A proline sits in a loop of the probable cyclase otaY from Aspergillus niger, and the nanobody in this story gathers all three of its binding loops (CDRs) around it.

Target sequence: MDLKSRAETFLTTIVNRRETASIEHYLHPDAQFKHNDLPSMSTAELLAFWPQVLDESPDFRVQILATIAEGLRVWVYSRVEGRLGKGVMDDVHMLEFDGNGLLIRSRGIQREVVEEMEK

Starting nanobody: QVQLVESGGGLVQAGGSLRLSCAASGFTDKFFRVAWFRRAPGKEREFVAAIFIRLDFAFYTDSVKGRFTISRDHAKNTVSLQMNSLRPEDTAVYYCAAKAAESPASDDDVYWGQGTRVTVSA

Here is the predicted structure of the unmutated complex.
Amino acid sequence: MDLKSRAETFLTTIVNRRETASIEHYLHPDAQFKHNDLPSMSTAELLAFWPQVLDESPDFRVQILATIAEGLRVWVYSRVEGRLGKGVMDDVHMLEFDGNGLLIRSRGIQREVVEEMEK
Amino acid sequence: QVQLVESGGGLVQAGGSLRLSCAASGFTDKFFRVAWFRRAPGKEREFVAAIFIRLDFAFYTDSVKGRFTISRDHAKNTVSLQMNSLRPEDTAVYYCAAKAAESPASDDDVYWGQGTRVTVSA
Repeated sequence: MDLKSRAETFLTTIVNRRETASIEHYLHPDAQFKHNDLPSMSTAELLAFWPQVLDESPDFRVQILATIAEGLRVWVYSRVEGRLGKGVMDDVHMLEFDGNGLLIRSRGIQREVVEEMEK
Repeated sequence: QVQLVESGGGLVQAGGSLRLSCAASGFTDKFFRVAWFRRAPGKEREFVAAIFIRLDFAFYTDSVKGRFTISRDHAKNTVSLQMNSLRPEDTAVYYCAAKAAESPASDDDVYWGQGTRVTVSA
């Protein structure tokens, strides 16, 4: 099972293709999803959360920059843009799959890209 | 010690409205998410609606979207669920739940209320 490709497809399906209903088959029913400093979301909460995010951010897009995997864990580094009220961001999703290829745990961290600070 | 107290449940005819409230005691600025769940007779508890407090961002399960509105009263540290166009299938015990986290790496603290009963008659 190619978990790198599965992880990348999961993220691009949600964001770039905006197909939030189809992602349920990627998700373990008991999964927990954590992002930045927000409390974790269950599978049911995540399935409700993403449509709302996409409705508010019609230009939201992700570009996969790098993906590494070891065992059942996959880390996806991406660039995201088009979130309402936010600049361009770098994003790392740390995903954990079960033995059947279902996402059981994730943690995401984002940071706004601030290019002027490099000077 | 955090305690959640729900109120506003009752009996209402189909098509009617109810407003549920969830009041928190203890720590007010530490709640990152407040949610409503419901449990109908013979069914498992299901997610209804949530609000991420710091983001003022609300989201809903499909069956209630457009009919229910979750909102926060910052002055009173309460979260409300306005339920309009109620249907018999909305009959359930409604629970308020809060999650708090101190960092992205920490486990969440989860708090539940006792529940408030909503009955929608045909």

Every structure here is a model, and every effect on binding is computed rather than measured. Residues are numbered sequentially along each chain, not by an antibody scheme.

That proline is P39, and the nanobody's F32, R33, F52, K99 and D108 all start against it. Next door, the binder's F47, F57 and F59 cover a helical stretch of the target from E45 to E56. Each variant is compared with the reference, the best design so far.

Q: What does F32Q+A100S do, in CDR1 and CDR3?

A: Computed binding goes up, and this becomes the reference. Q32 rests on the target's P39 as the phenylalanine did, while S100 grazes that proline where alanine had no stable contact. Neither mutation can be credited alone.

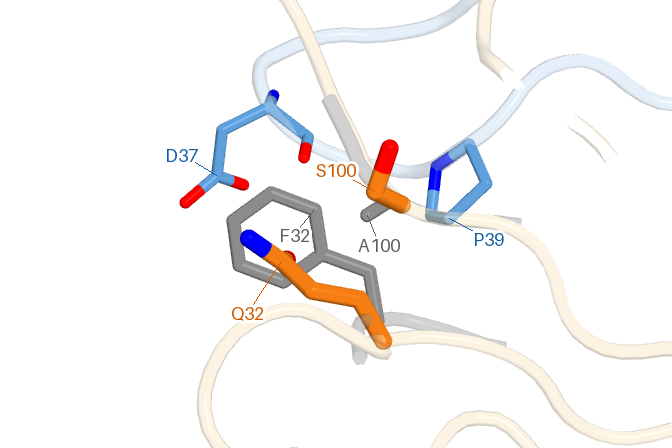
F32Q+A100S beside target D37 and P39, with old side chains in gray, new ones in orange and target residues in blue. The close-ups each come from a single predicted structure, whose polar contacts are dashed; only those that persist from model to model count as bonds in the text.

Q: How about T28I+R33K in CDR1, together with P104D in CDR3?

A: The modelled interface deteriorates, so the reference stays. Position 28 remains off the target. K33 keeps arginine's salt bridge to target E45, and D104 forms one with target R107, but the binder's R54 loses its bridge to D37. The cost could come from any of the mutations.

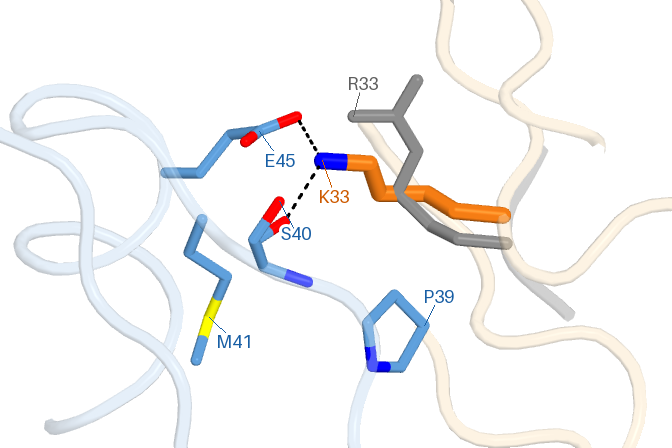
R33K with target P39, S40, M41 and E45.

Q: What happens with F52M in CDR2?

A: It is a predicted loss and is dropped. The ring lay against target L38, P39, M41 and F49, whereas methionine keeps only P39 and M41. Salt bridges to target D37 and D55 also disappear, suggesting a wider shift in the fit.

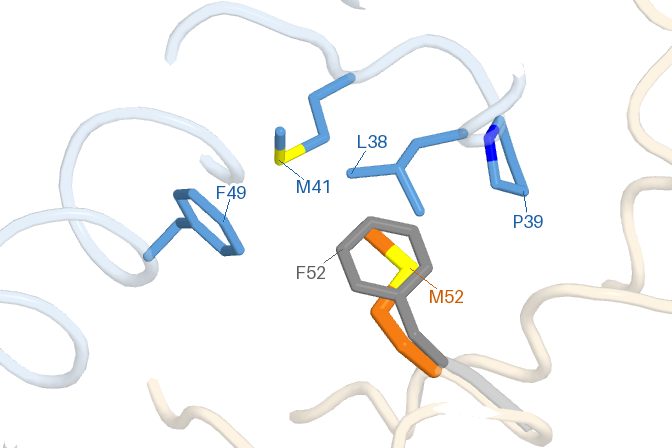
F52M among target L38, P39, M41 and F49.

Q: And L55E+K99F+A101V, across CDR2 and CDR3?

A: A slight predicted gain makes this the new reference. E55 largely lets go of target L38, while V101 covers both L38 and P39, where alanine reached only the proline. F99 stays on P39 but gives up lysine's hydrogen bonds to S40. The small net change may hide opposing effects.

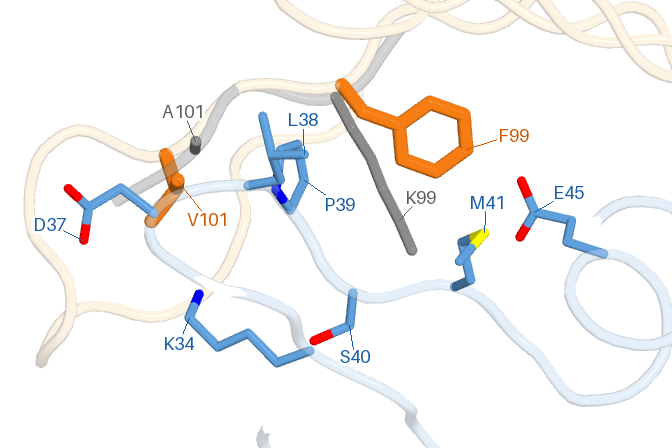
A101V and K99F beside the target's D37 to M41 stretch, K34 and E45.

Q: What does P104D do by itself?

A: Computed binding goes down sharply, and proline stays. It only skimmed target K34, D37 and R107, and aspartate holds no lasting contact. The binder's Q32 also loses its hold on D37 and P39. Proline restricts the backbone, so it may help shape CDR3 in this background.

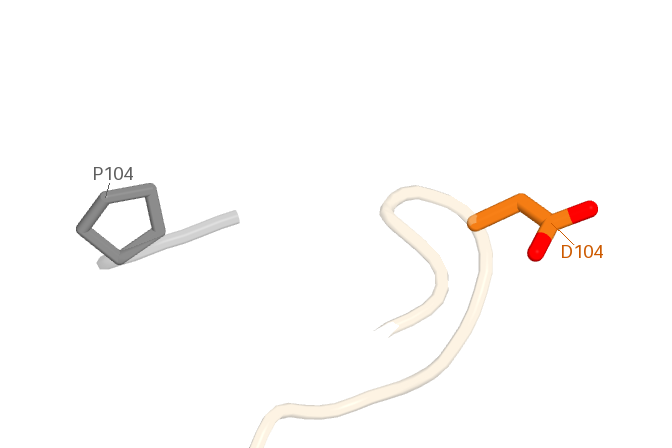
P104D, with the old binder laid onto the new pose and no target residue near enough to draw.

Q: What about the pair F31I+P104D?

A: This is predicted to be strongly deleterious and is set aside. Position 31 in CDR1 has no stable target contact either way, and D104 merely brushes target K34. CDR3 gains backbone hydrogen bonds, but its D108 loses both the K34 salt bridge and its contact with P39, which suggests a rearranged loop.

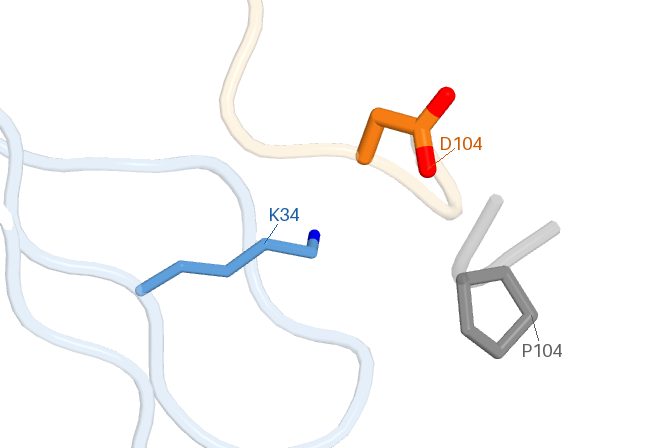
P104D near target K34, with the old binder laid onto the new pose.

Q: Further along CDR3, how does S106G+D107E fare?

A: The result is a predicted loss, leaving the reference unchanged. Position 106 still just grazes target K34, and the binder's position 107 still has no steady partner. The contacts do not explain this outcome.

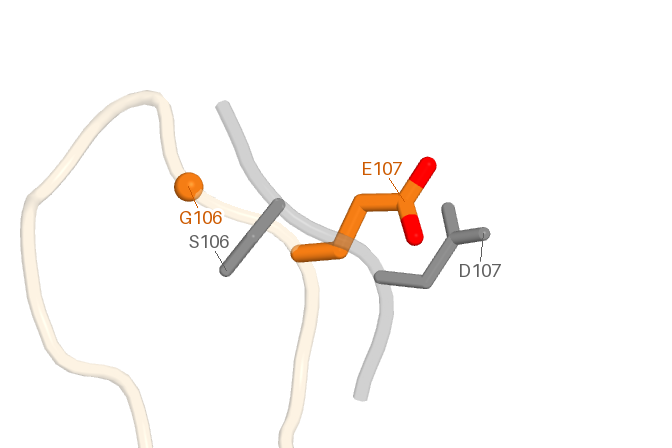
S106G+D107E, with no target residue close enough to draw.

Q: What follows from F52A+F57K in CDR2?

A: The modelled interface deteriorates severely, and the variant is discarded. No reliable binding pose emerges. F52 had covered target L38 and F49, and F57 had lain along target F49, Q52, V53 and E56. Removing both rings plausibly strips away too much nonpolar surface, though their shares cannot be separated.

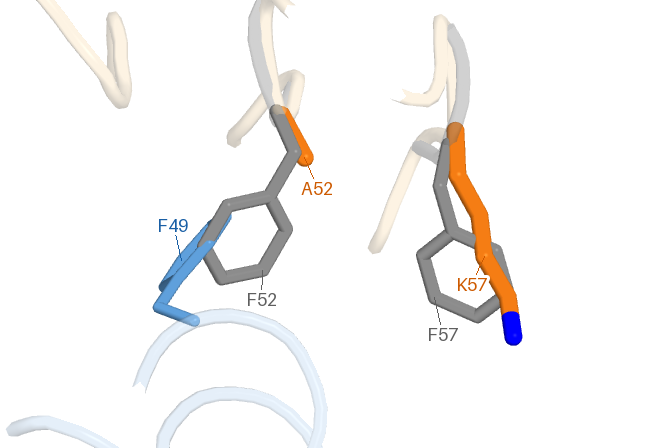
F57K and F52A near target F49, with the old binder laid onto the new pose.

Q: Where does A58H+V101N lead?

A: Computed binding goes down, so neither is kept. Position 58 in CDR2 stays at the fringe of the target's Q52. N101 retains P39 but loses valine's contact with L38. A polar amide may suit that leucine less well, although H58 could also contribute.

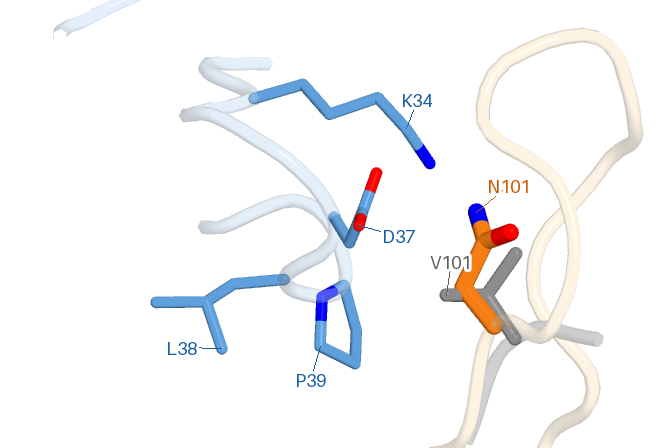
V101N with target K34, D37, L38 and P39.

Q: What is the effect of R33Y in CDR1?

A: It brings a large predicted loss, and arginine stays. R33 donated hydrogen bonds to the target backbone at P39 and S40 and paired with E45. With tyrosine, the complex cannot be placed with confidence, perhaps because a rigid, neutral ring cannot stand in for a flexible, positive side chain.

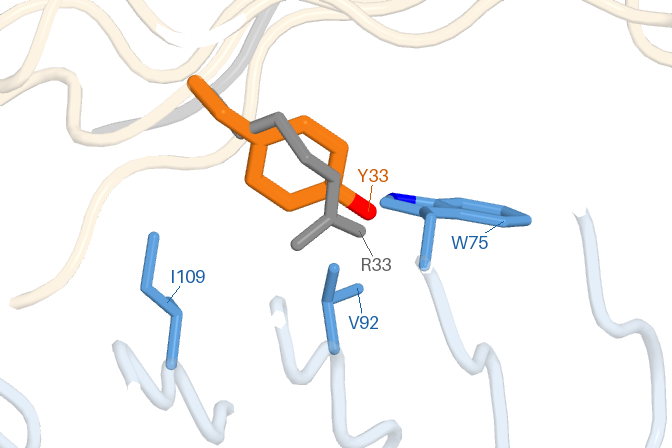
R33Y with target W75, V92 and I109, the old binder laid onto the new pose.

Q: How does F99L in CDR3 compare?

A: The mutation is predicted to be deleterious and is not carried forward. Leucine still sits on target P39, but the binder's Q32 loses D37 and P39, and R33 loses its hydrogen bond to the P39 backbone. Other contacts form, so the cost may lie in how the neighbors resettle.

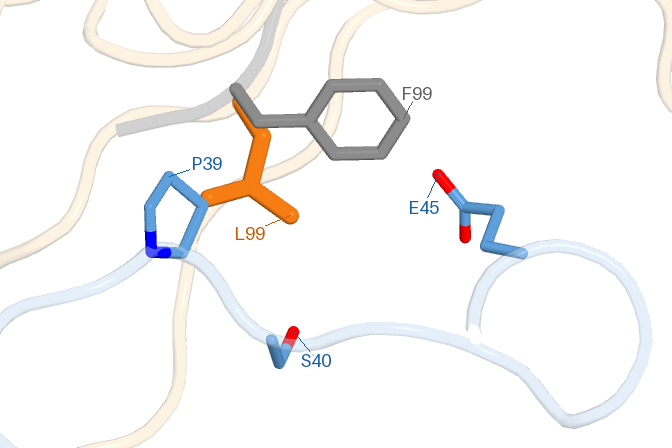
F99L beside target P39, S40 and E45.

Q: What does R33K+P104D give?

A: Computed binding is about level, and the reference stands. K33 preserves the links to target E45 and the S40 backbone, while D104 has no steady partner. Since P104D alone causes a large predicted loss on this same reference, lysine appears to compensate, though the contacts do not show how.

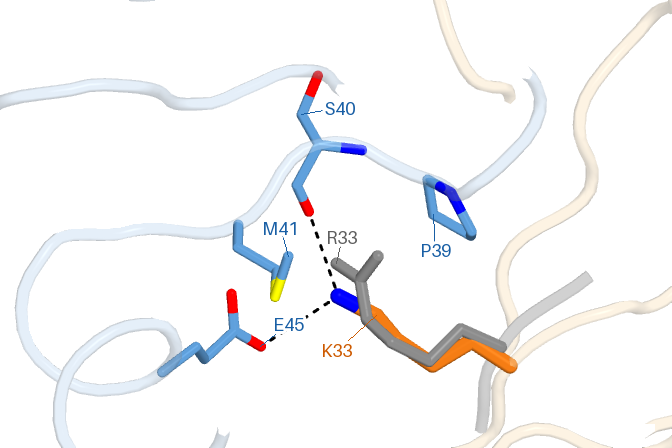
R33K against target P39, S40, M41 and E45.

Q: What about S100T, which adds a methyl group in CDR3?

A: It is probably a predicted loss, so serine remains. Both side chains only skim target P39, and the contacts offer no clear reason for a difference.

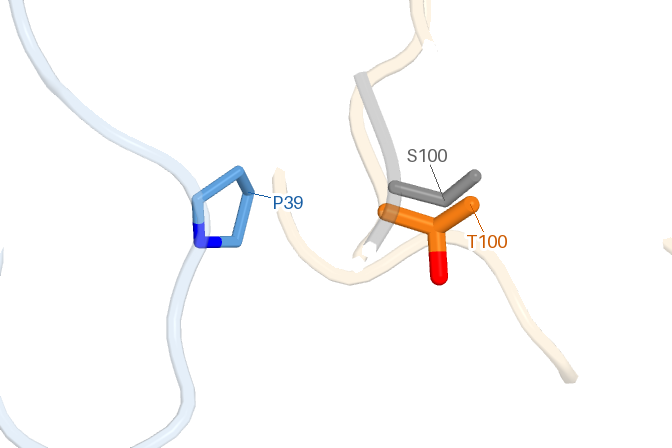
S100T next to target P39.

Q: What happens with F52Q in CDR2?

A: The modelled interface improves, and the variant becomes the reference. Phenylalanine pressed on target L38 and F49, whereas glutamine only brushes these and M41. The binder's R33 now settles against P39 and M41, giving up its E45 salt bridge. Glutamine may be a better polar neighbor for that arginine than phenylalanine or methionine, though methionine was tried in an earlier background.

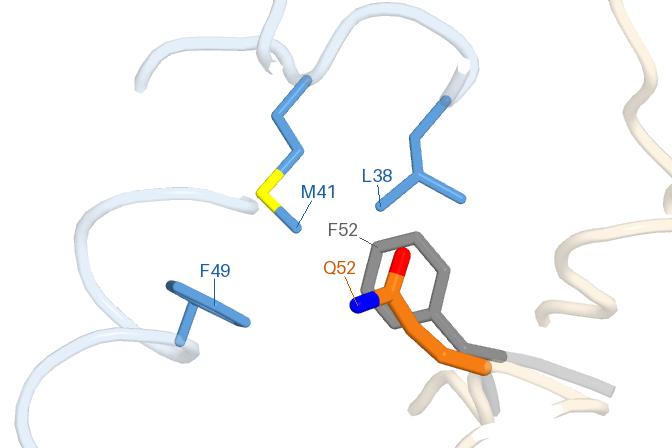
F52Q among target L38, M41 and F49.

Q: And F99K, which restores the starting residue?

A: Computed binding goes up, and lysine is kept. It lies on target P39 as the ring did, adds a hydrogen bond to the S40 backbone and forms a salt bridge with E45. It plausibly supplies the positive partner that E45 lost when R33 shifted.

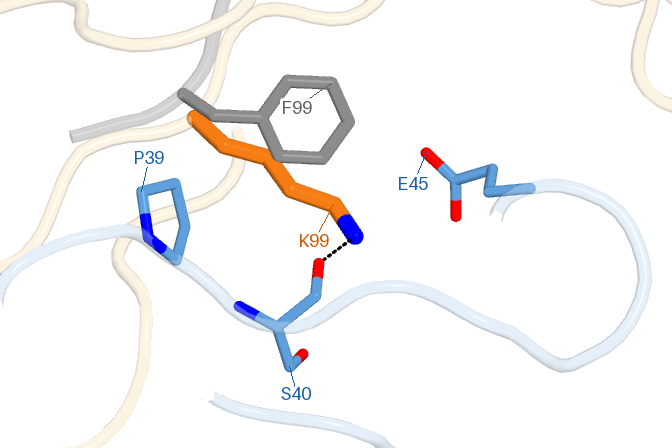
F99K with target P39, S40 and E45.

This last variant is the best overall, a large predicted gain over the start. It carries F32Q+F52Q+L55E+A100S+A101V, and its interface is modelled with confidence.

Final nanobody: QVQLVESGGGLVQAGGSLRLSCAASGFTDKFQRVAWFRRAPGKEREFVAAIQIREDFAFYTDSVKGRFTISRDHAKNTVSLQMNSLRPEDTAVYYCAAKSVESPASDDDVYWGQGTRVTVSA

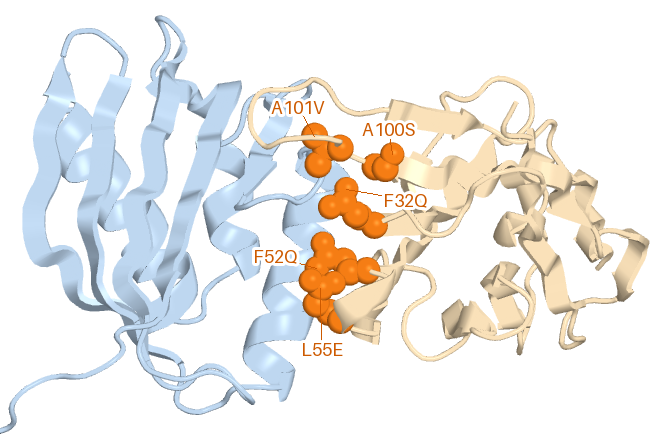
The whole final complex, with the target in pale blue, the binder in pale orange and side chains that differ from the start as orange spheres.

The predictions favor a binder that surrounds the target's P39 and hydrogen bonds to the backbone around it. That means flexible, positive side chains at binder positions 33 and 99, with one reaching target E45. The binder's D108 holds target K34 and S40, its Q32 reaches the D37 backbone, and its nonpolar V101 covers L38 and P39, although Q32 and V101 arrived only alongside other mutations. At binder position 52, glutamine is favored over phenylalanine despite its lighter contact.

On the target's helical stretch, the favored designs keep the aromatic F47, F57 and F59, with the binder's K65 pairing with target D55. The predictions argue against tyrosine at binder position 33, methionine at 52, leucine at 99, and replacing the rings at 52 and 57 together with alanine and lysine. They also favor keeping P104, however little it touches: no variant with aspartate there improves computed binding, even when it makes a new salt bridge.